Client: The target is ribonuclease M5 from Borreliella burgdorferi: MEKIKEIIVVEGKDDLKRIKESFDCTVIETKGFALKIETIKLLKKALKYKGIIILTDSDKSGNIIRQKIVKYLGENNKIKHAYLNTKDTEVESVNKTEIIKILKGVGTLSKDNQKDLLKLSDLLELGIIGENSKENRQKIQKHFCLGDGNSKKLLERLNYFKIKKTDLKNQLALTNSPRRT

The starting nanobody, numbered sequentially, is: EVQLVESGGGVVQPGRSLRLSCAASGFTFEDYVMHWVRQAPGKGLEWIGNIIDEDFANYNPSLKSLVTISRDDSTNTLYLQMNSLRAEDTAIYYCARDSGSLTGGGYSFDSWGKGTLVTVSS

A model of the two together, with the target as the first chain:
């Protein structure tokens, strides 16, 4: 499966699922109308790192979401624009071949074979996931600008940005220092 | 209840600098994009800029060289530094909380302060 270097930004979960079936990639969903500050910070980080691809339908709601992202991030040549071409068919019927064609036209393709730096067991060991983990998880998400998300999304984003276990340990040690008590 | 209270306005001579503050309460300040907007006498609203976090601000291109927006999330305070003030900078200055929505391609604000008057006069 080909890898896309850029983070792909989509409207919702259905779009996210279809794209991940076609490429090895990291996808961020905007989840409707509000563009939360955590999402803006995550997109800013992605823009500075390997860039972003905004992929939405060509309809009114898709254009609004695209305009929001550009408004908050500013115009930048690392923001790439892709559109799902909808004819008289429903957007959800766009097949894998068309998604592959669209993203190959704008994305930076790679055969990156580097392994993930982190596993879920590492996050559990550090108390970032699991029982009584919320405070540590929120500290890591905030410090590294990883947005909100479940443990799977957090792990994916940590690995995408190549954040090391030692970086996590160091940050948790700093934020759990005695001056908090 | 969300409250935004601007302060630091007053009469100031042309060429001087002025720093406005906006004290925020009733919400988790660090979770919101914050804006400065002004209204000169008899004119419409003019967007000055916003600030997403302590290191990330955007500005109206026409005002970019004259203003600096900052925020202190530990004290829930938004700041506007204005330099080399001119008579045309006379306005009521408002802080506003971003709603996270765009209306017609523009920003949308769900809370406003009452404003603070800045008068630039010799």
């Amino acid at each position: 499966m080909e890898k896309i270097k850029e983070i792909i930004v989509v409207e919702g979960k259905d779009d996210l699922k279809r794209i991940k079936e076609s490429f090895d990639c990291t996808v961020i969903e905007t989840k409707g109308f509000a563009l939360k500050i955590e999402t803006i910070k995550l997109l800013k980080k992605a823009l500075k790192y390997k860039g972003i691809i905004i992929l939405t339908d060509s309809d009114k709601s898709g254009n609004i979401i695209r305009q929001k992202i550009v408004k908050y991030l500013g115009e930048n040549n690392k923001i790439k624009h892709a559109y799902l071409n909808t004819k008289d068919t429903e957007v959800e019927s766009v097949n894998k071949t068309e998604i592959i064609k669209i993203l190959k036209g704008v994305g930076t393709l790679s055969k990156d074979n580097q392994k993930d730096l982190l596993k879920l067991s590492d996050l559990l060991e550090l108390g970032i996931i699991g029982e009584n983990s919320k405070e540590n998880r929120q500290k890591i998400q905030k410090h590294f600008c990883l947005g909100d998300g479940n443990s799977k999304k957090l792990l994916e984003r940590l690995n995408y940005f190549k954040i090391k276990k030692t970086d996590l340990k160091n940050q948790l040690a700093l934020t759990n220092s005695p001056r908090r008590t | 209840e969300v409250q935004l209270v601007e302060s630091g306005g007053g009469v100031v001579q042309p060429g001087r600098s002025l720093r406005l503050s906006c004290a925020a309460s009733g919400f988790t300040f660090e979770d919101y994009v914050m804006h400065w907007v002004r209204q000169a006498p008899g004119k419409g609203l003019e967007w000055i800029g916003n600030i997403i976090d302590e290191d990330f601000a955007n500005y109206n291109p026409s005002l970019k060289s004259l203003v600096t927006i900052s925020r202190d999330d530990s004290t829930n305070t938004l700041y506007l530094q204005m330099n080399s003030l001119r008579a045309e900078d006379t306005a009521i200055y408002y802080c506003a909380r971003d709603s996270g929505s765009l209306t017609g391609g523009g920003y949308s604000f769900d809370s406003w302060g009452k404003g603070t008057l800045v008068t630039v006069s010799s």

Consultant: All structures and outcomes here come from computation, with nothing measured experimentally.

Client: What does alanine in place of Ser101 do in the binder's CDR3?

Consultant: Predicted affinity rises slightly, and this becomes the working design. Serine only grazes the target's Lys68, whereas alanine hydrogen-bonds to it through the backbone, so the hydroxyl seems dispensable.

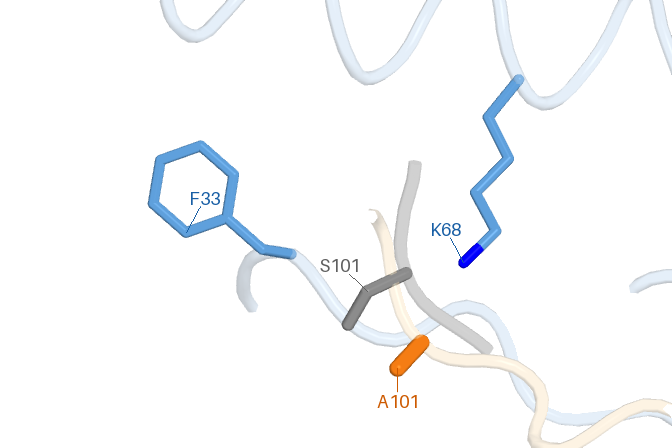
Alanine (orange) in place of Ser101 (gray), with target Phe33 and Lys68 (blue). Each close-up shows one of several predicted models, with close polar atoms joined by dashes; only those that persist from model to model count as bonds in the text.

Client: And tryptophan in place of both Gly100 and Gly105 in CDR3?

Consultant: Predicted affinity holds about level, so neither is kept. Trp100 lies against target Leu35, Lys36, Ile37, Ile40 and Tyr72, but Trp105 loses glycine's backbone hydrogen bond to target Lys71 and finds no lasting partner. Gain and loss may cancel.

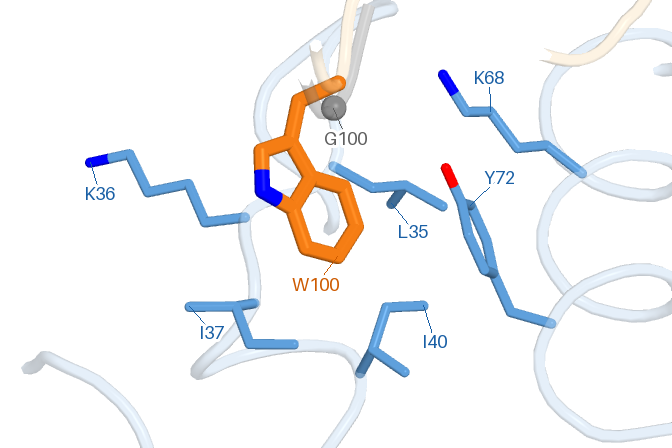
Tryptophan in place of Gly100, with target Leu35, Ile37, Ile40 and Tyr72.

Client: What about leucine in place of Gly100, phenylalanine in place of Leu102 and alanine in place of Gly105?

Consultant: Predicted affinity rises sharply, and all three are carried forward. Leu100 meets the target's hydrophobic Leu35, Ile37, Ile40 and Tyr72. Phe102 retains leucine's contacts with target Phe33 and Lys68, adds Ala34, Leu35, Ile64 and Ile65, and pairs backbones with Phe33. Ala105 merely brushes target Gln67 and Lys71. Burying nonpolar surface could help, but this trial cannot apportion credit.

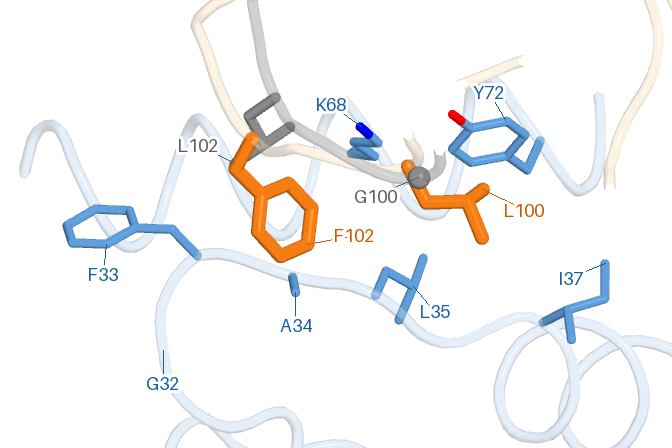
Phenylalanine in place of Leu102 and leucine in place of Gly100, with target Phe33, Leu35, Ile37 and Tyr72.

Client: Next, asparagine in place of Asp55 and valine in place of Asn58, in CDR2, with methionine in place of Phe102?

Consultant: Predicted affinity falls, so the working design stands. Asn55 forfeits the salt bridge to target Lys44, Val58 trades a hydrogen bond to target Tyr72's backbone for nearby packing, and Met102 misses target Ile64 and Ile65. Any of these could matter.

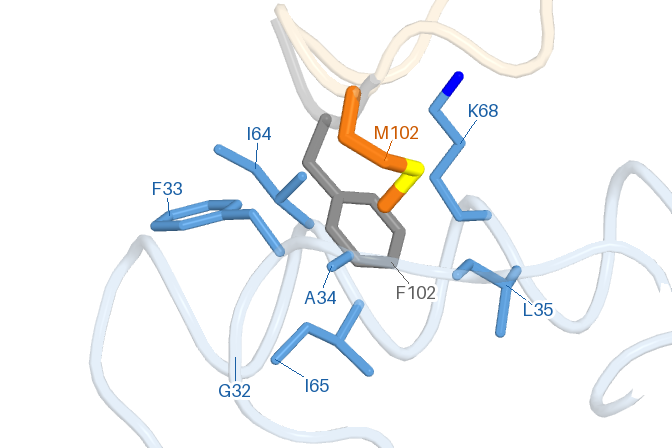
Methionine in place of Phe102, with target Phe33, Ile64 and Ile65.

Client: How about aspartate in place of Glu30 in CDR1, with alanine in place of Ser99 in CDR3?

Consultant: The pair is dropped, as predicted affinity falls. The shorter Asp30 preserves the salt bridge to target Lys142 but no longer rests against it, a possible cost. Neither residue at 99 contacts the target steadily, though an indirect effect is possible.

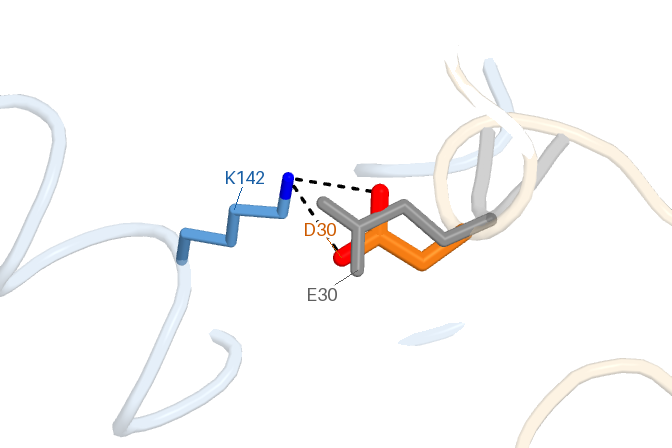
Aspartate in place of Glu30, with target Lys142.

Client: Suppose we restore glycine in place of Leu100 and leucine in place of Phe102?

Consultant: Predicted affinity hardly moves, and the working design keeps Leu100 and Phe102. Packing shrinks, but the backbone hydrogen bonds to target Leu35 and Phe33 survive. This variant differs from the first trial's only by Ala105, suggesting that alanine supplies much of the earlier gain. Its sparse contacts do not explain why.

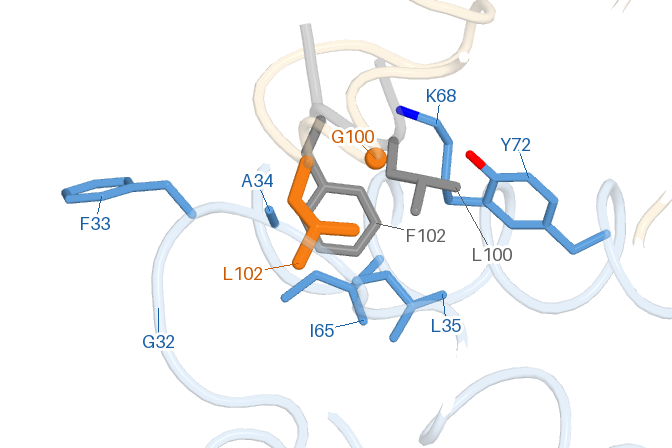
Leucine in place of Phe102 and glycine in place of Leu100, with target Phe33, Leu35 and Lys68.

Client: And threonine in place of Leu100 alone?

Consultant: Here predicted affinity falls, so leucine stays. Threonine only skims the hydrophobic patch, and CDR3 loses backbone hydrogen bonds to target Leu35, Phe33 and Lys68. Since glycine, leucine and tryptophan are tolerated, threonine's branching beside the backbone may distort the loop.

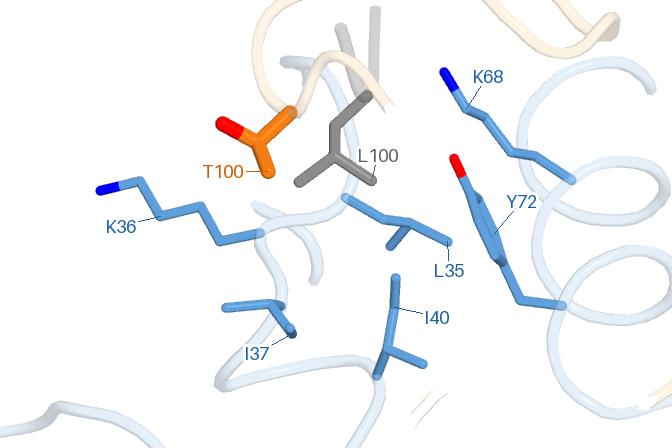
Threonine in place of Leu100, with target Leu35, Ile37 and Lys68.

Client: What comes of tryptophan in place of Asp55?

Consultant: Predicted affinity is essentially unchanged, and the mutation is left out. Tryptophan makes no stable contact, and the salt bridge from position 55 to target Lys44 disappears, so that bridge looks expendable.

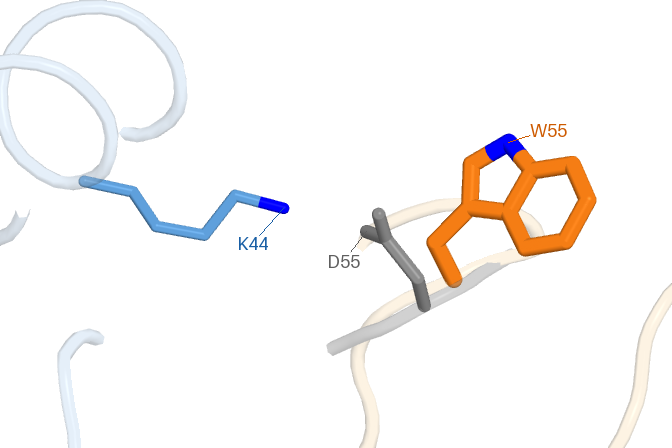
Tryptophan in place of Asp55, with target Lys44.

Client: Now methionine in place of CDR1's Tyr32, with leucine in place of Asp98 and isoleucine in place of Phe102 in CDR3?

Consultant: Predicted affinity falls steeply, and none is retained. Beforehand, Tyr32 grazes target Ile37, Asp98 hydrogen-bonds to target Tyr72, and Phe102 is well packed. Afterwards the binder cannot be placed reliably, so the cause remains uncertain.

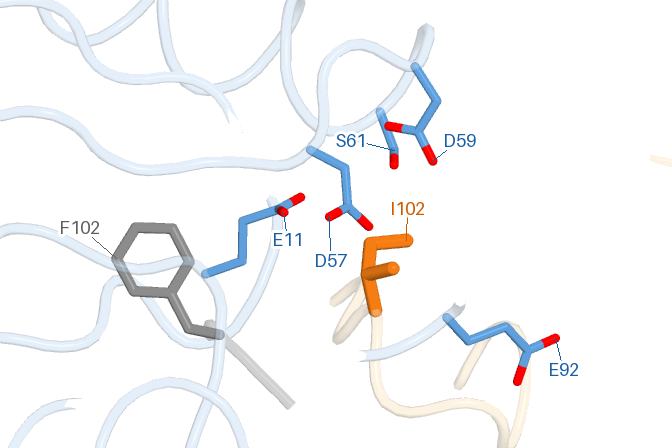
Isoleucine in place of Phe102, with the old binder overlaid on the new pose, and target Glu11, Asp57, Asp59 and Glu92.

Client: What about leucine in place of Phe56 in CDR2, with glycine in place of Leu100?

Consultant: There is a large rise in predicted affinity, and both join the working design. Leu56 touches target Lys44 and Leu73 as phenylalanine does, and Gly100 keeps the backbone bond to target Leu35. The binder's Val33 and Ile52 now reach target Ile37, previously contacted by Leu100. Smaller side chains may let the binder settle better, though neither mutation is tested alone.

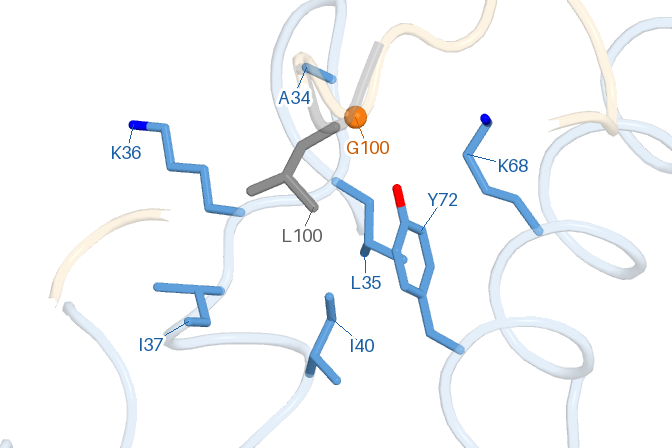
Glycine in place of Leu100, with target Leu35, Ile37, Ile40 and Tyr72.

Client: And threonine in place of Gly104 in CDR3?

Consultant: Predicted affinity falls, so glycine remains. Threonine reaches target Ile64, but binder positions 104 and 101 lose their backbone bonds to target Lys68, and Phe102 its bond to target Phe33. The loop probably needs glycine's flexibility here.

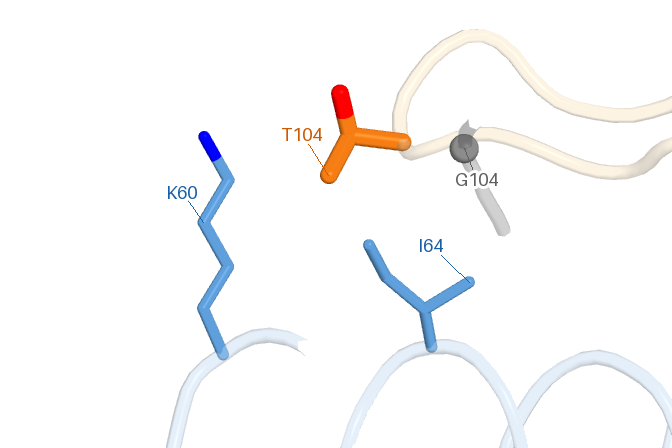
Threonine in place of Gly104, with target Lys60 and Ile64.

Client: How does tyrosine in place of CDR1's Val33 fare, with tryptophan in place of Phe102?

Consultant: Predicted affinity stays much the same, and neither is adopted. Tyr33 keeps valine's contacts and adds hydrogen bonds to the target backbone at Leu35 and Lys36. Trp102 leaves the patch around target Phe33 for Lys71 and Tyr72, perhaps offsetting that gain.

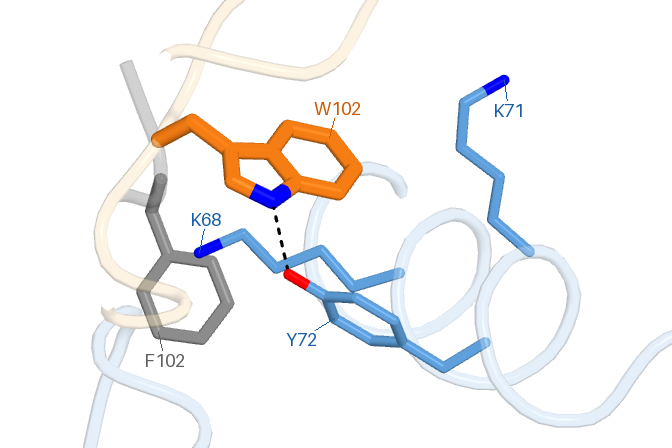
Tryptophan in place of Phe102, with the old binder overlaid on the new pose, and target Lys68, Lys71 and Tyr72.

Client: What of tyrosine in place of Glu30 and aspartate in place of Ala101?

Consultant: Predicted affinity falls a long way, and both are discarded. Tyr30 hydrogen-bonds to target Lys41 and Lys142 but cannot form glutamate's salt bridge. Asp101 loses the backbone bond to target Lys68, and its neighbours lose theirs to target Leu35 and Phe33. Either the lost charge pair or a disturbed loop could be responsible.

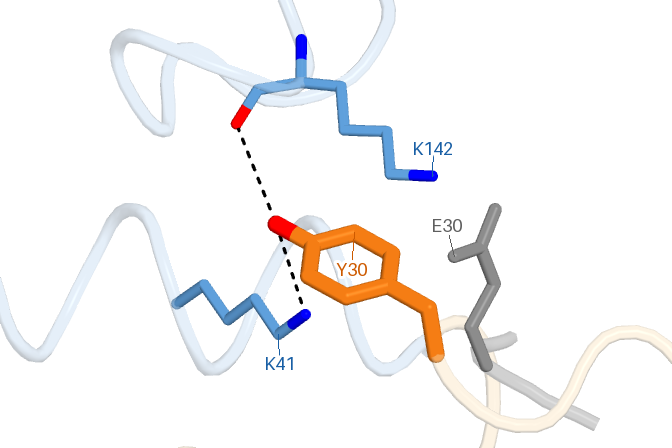
Tyrosine in place of Glu30, with target Lys41 and Lys142.

Client: And phenylalanine in place of Ala101, with glutamine in place of Phe102?

Consultant: The fall in predicted affinity is large, leaving the working design unchanged. Phe101 touches target Ala34 but gives up the bond to Lys68. Polar Gln102 abandons the hydrophobic patch and hydrogen-bonds to target Tyr72. Together they seem to unseat the loop.

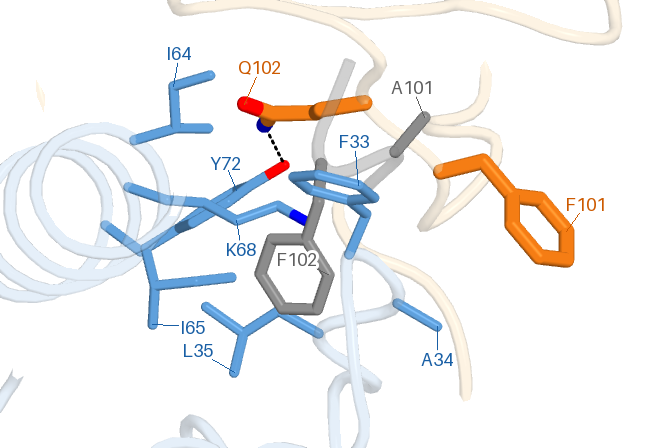
Glutamine in place of Phe102 and phenylalanine in place of Ala101, with target Phe33, Ala34, Lys68 and Tyr72.

Client: Which design comes out best overall?

Consultant: The one carrying Leu56, Ala101, Phe102 and Ala105, with a confidently modelled interface and predicted affinity far above the start: EVQLVESGGGVVQPGRSLRLSCAASGFTFEDYVMHWVRQAPGKGLEWIGNIIDEDLANYNPSLKSLVTISRDDSTNTLYLQMNSLRAEDTAIYYCARDSGAFTGAGYSFDSWGKGTLVTVSS

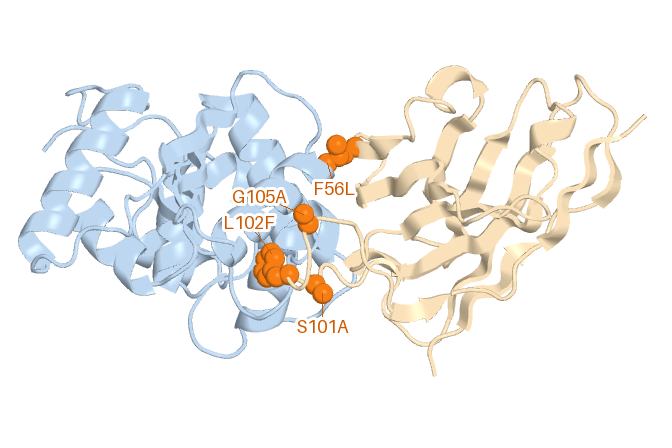
The final complex, target pale blue and binder pale orange, with side chains that differ from the start as orange spheres.

Client: So what does this target want from a binder?

Consultant: The predictions favor a CDR3 whose backbone hydrogen-bonds to target Phe33, Leu35 and Lys68. That goes with small binder residues, glycine at 100 and 104 and alanine at 101 and 105, around a hydrophobic phenylalanine or leucine at 102. The binder's Asp98, Tyr107 and Asn58 hold target Tyr72, aliphatic Val33, Ile52 and Leu56 cover the neighbouring helical surface, and acidic Glu30 and Asp53 pair with target Lys142 and Lys44.

They disfavor threonine at 100 or 104. With less certainty, because the mutations come in groups, they also argue against bulk or charge at 101, a polar residue at 102, and replacing Glu30 or Asp98. Adding tryptophan brings no predicted gain wherever it is tried.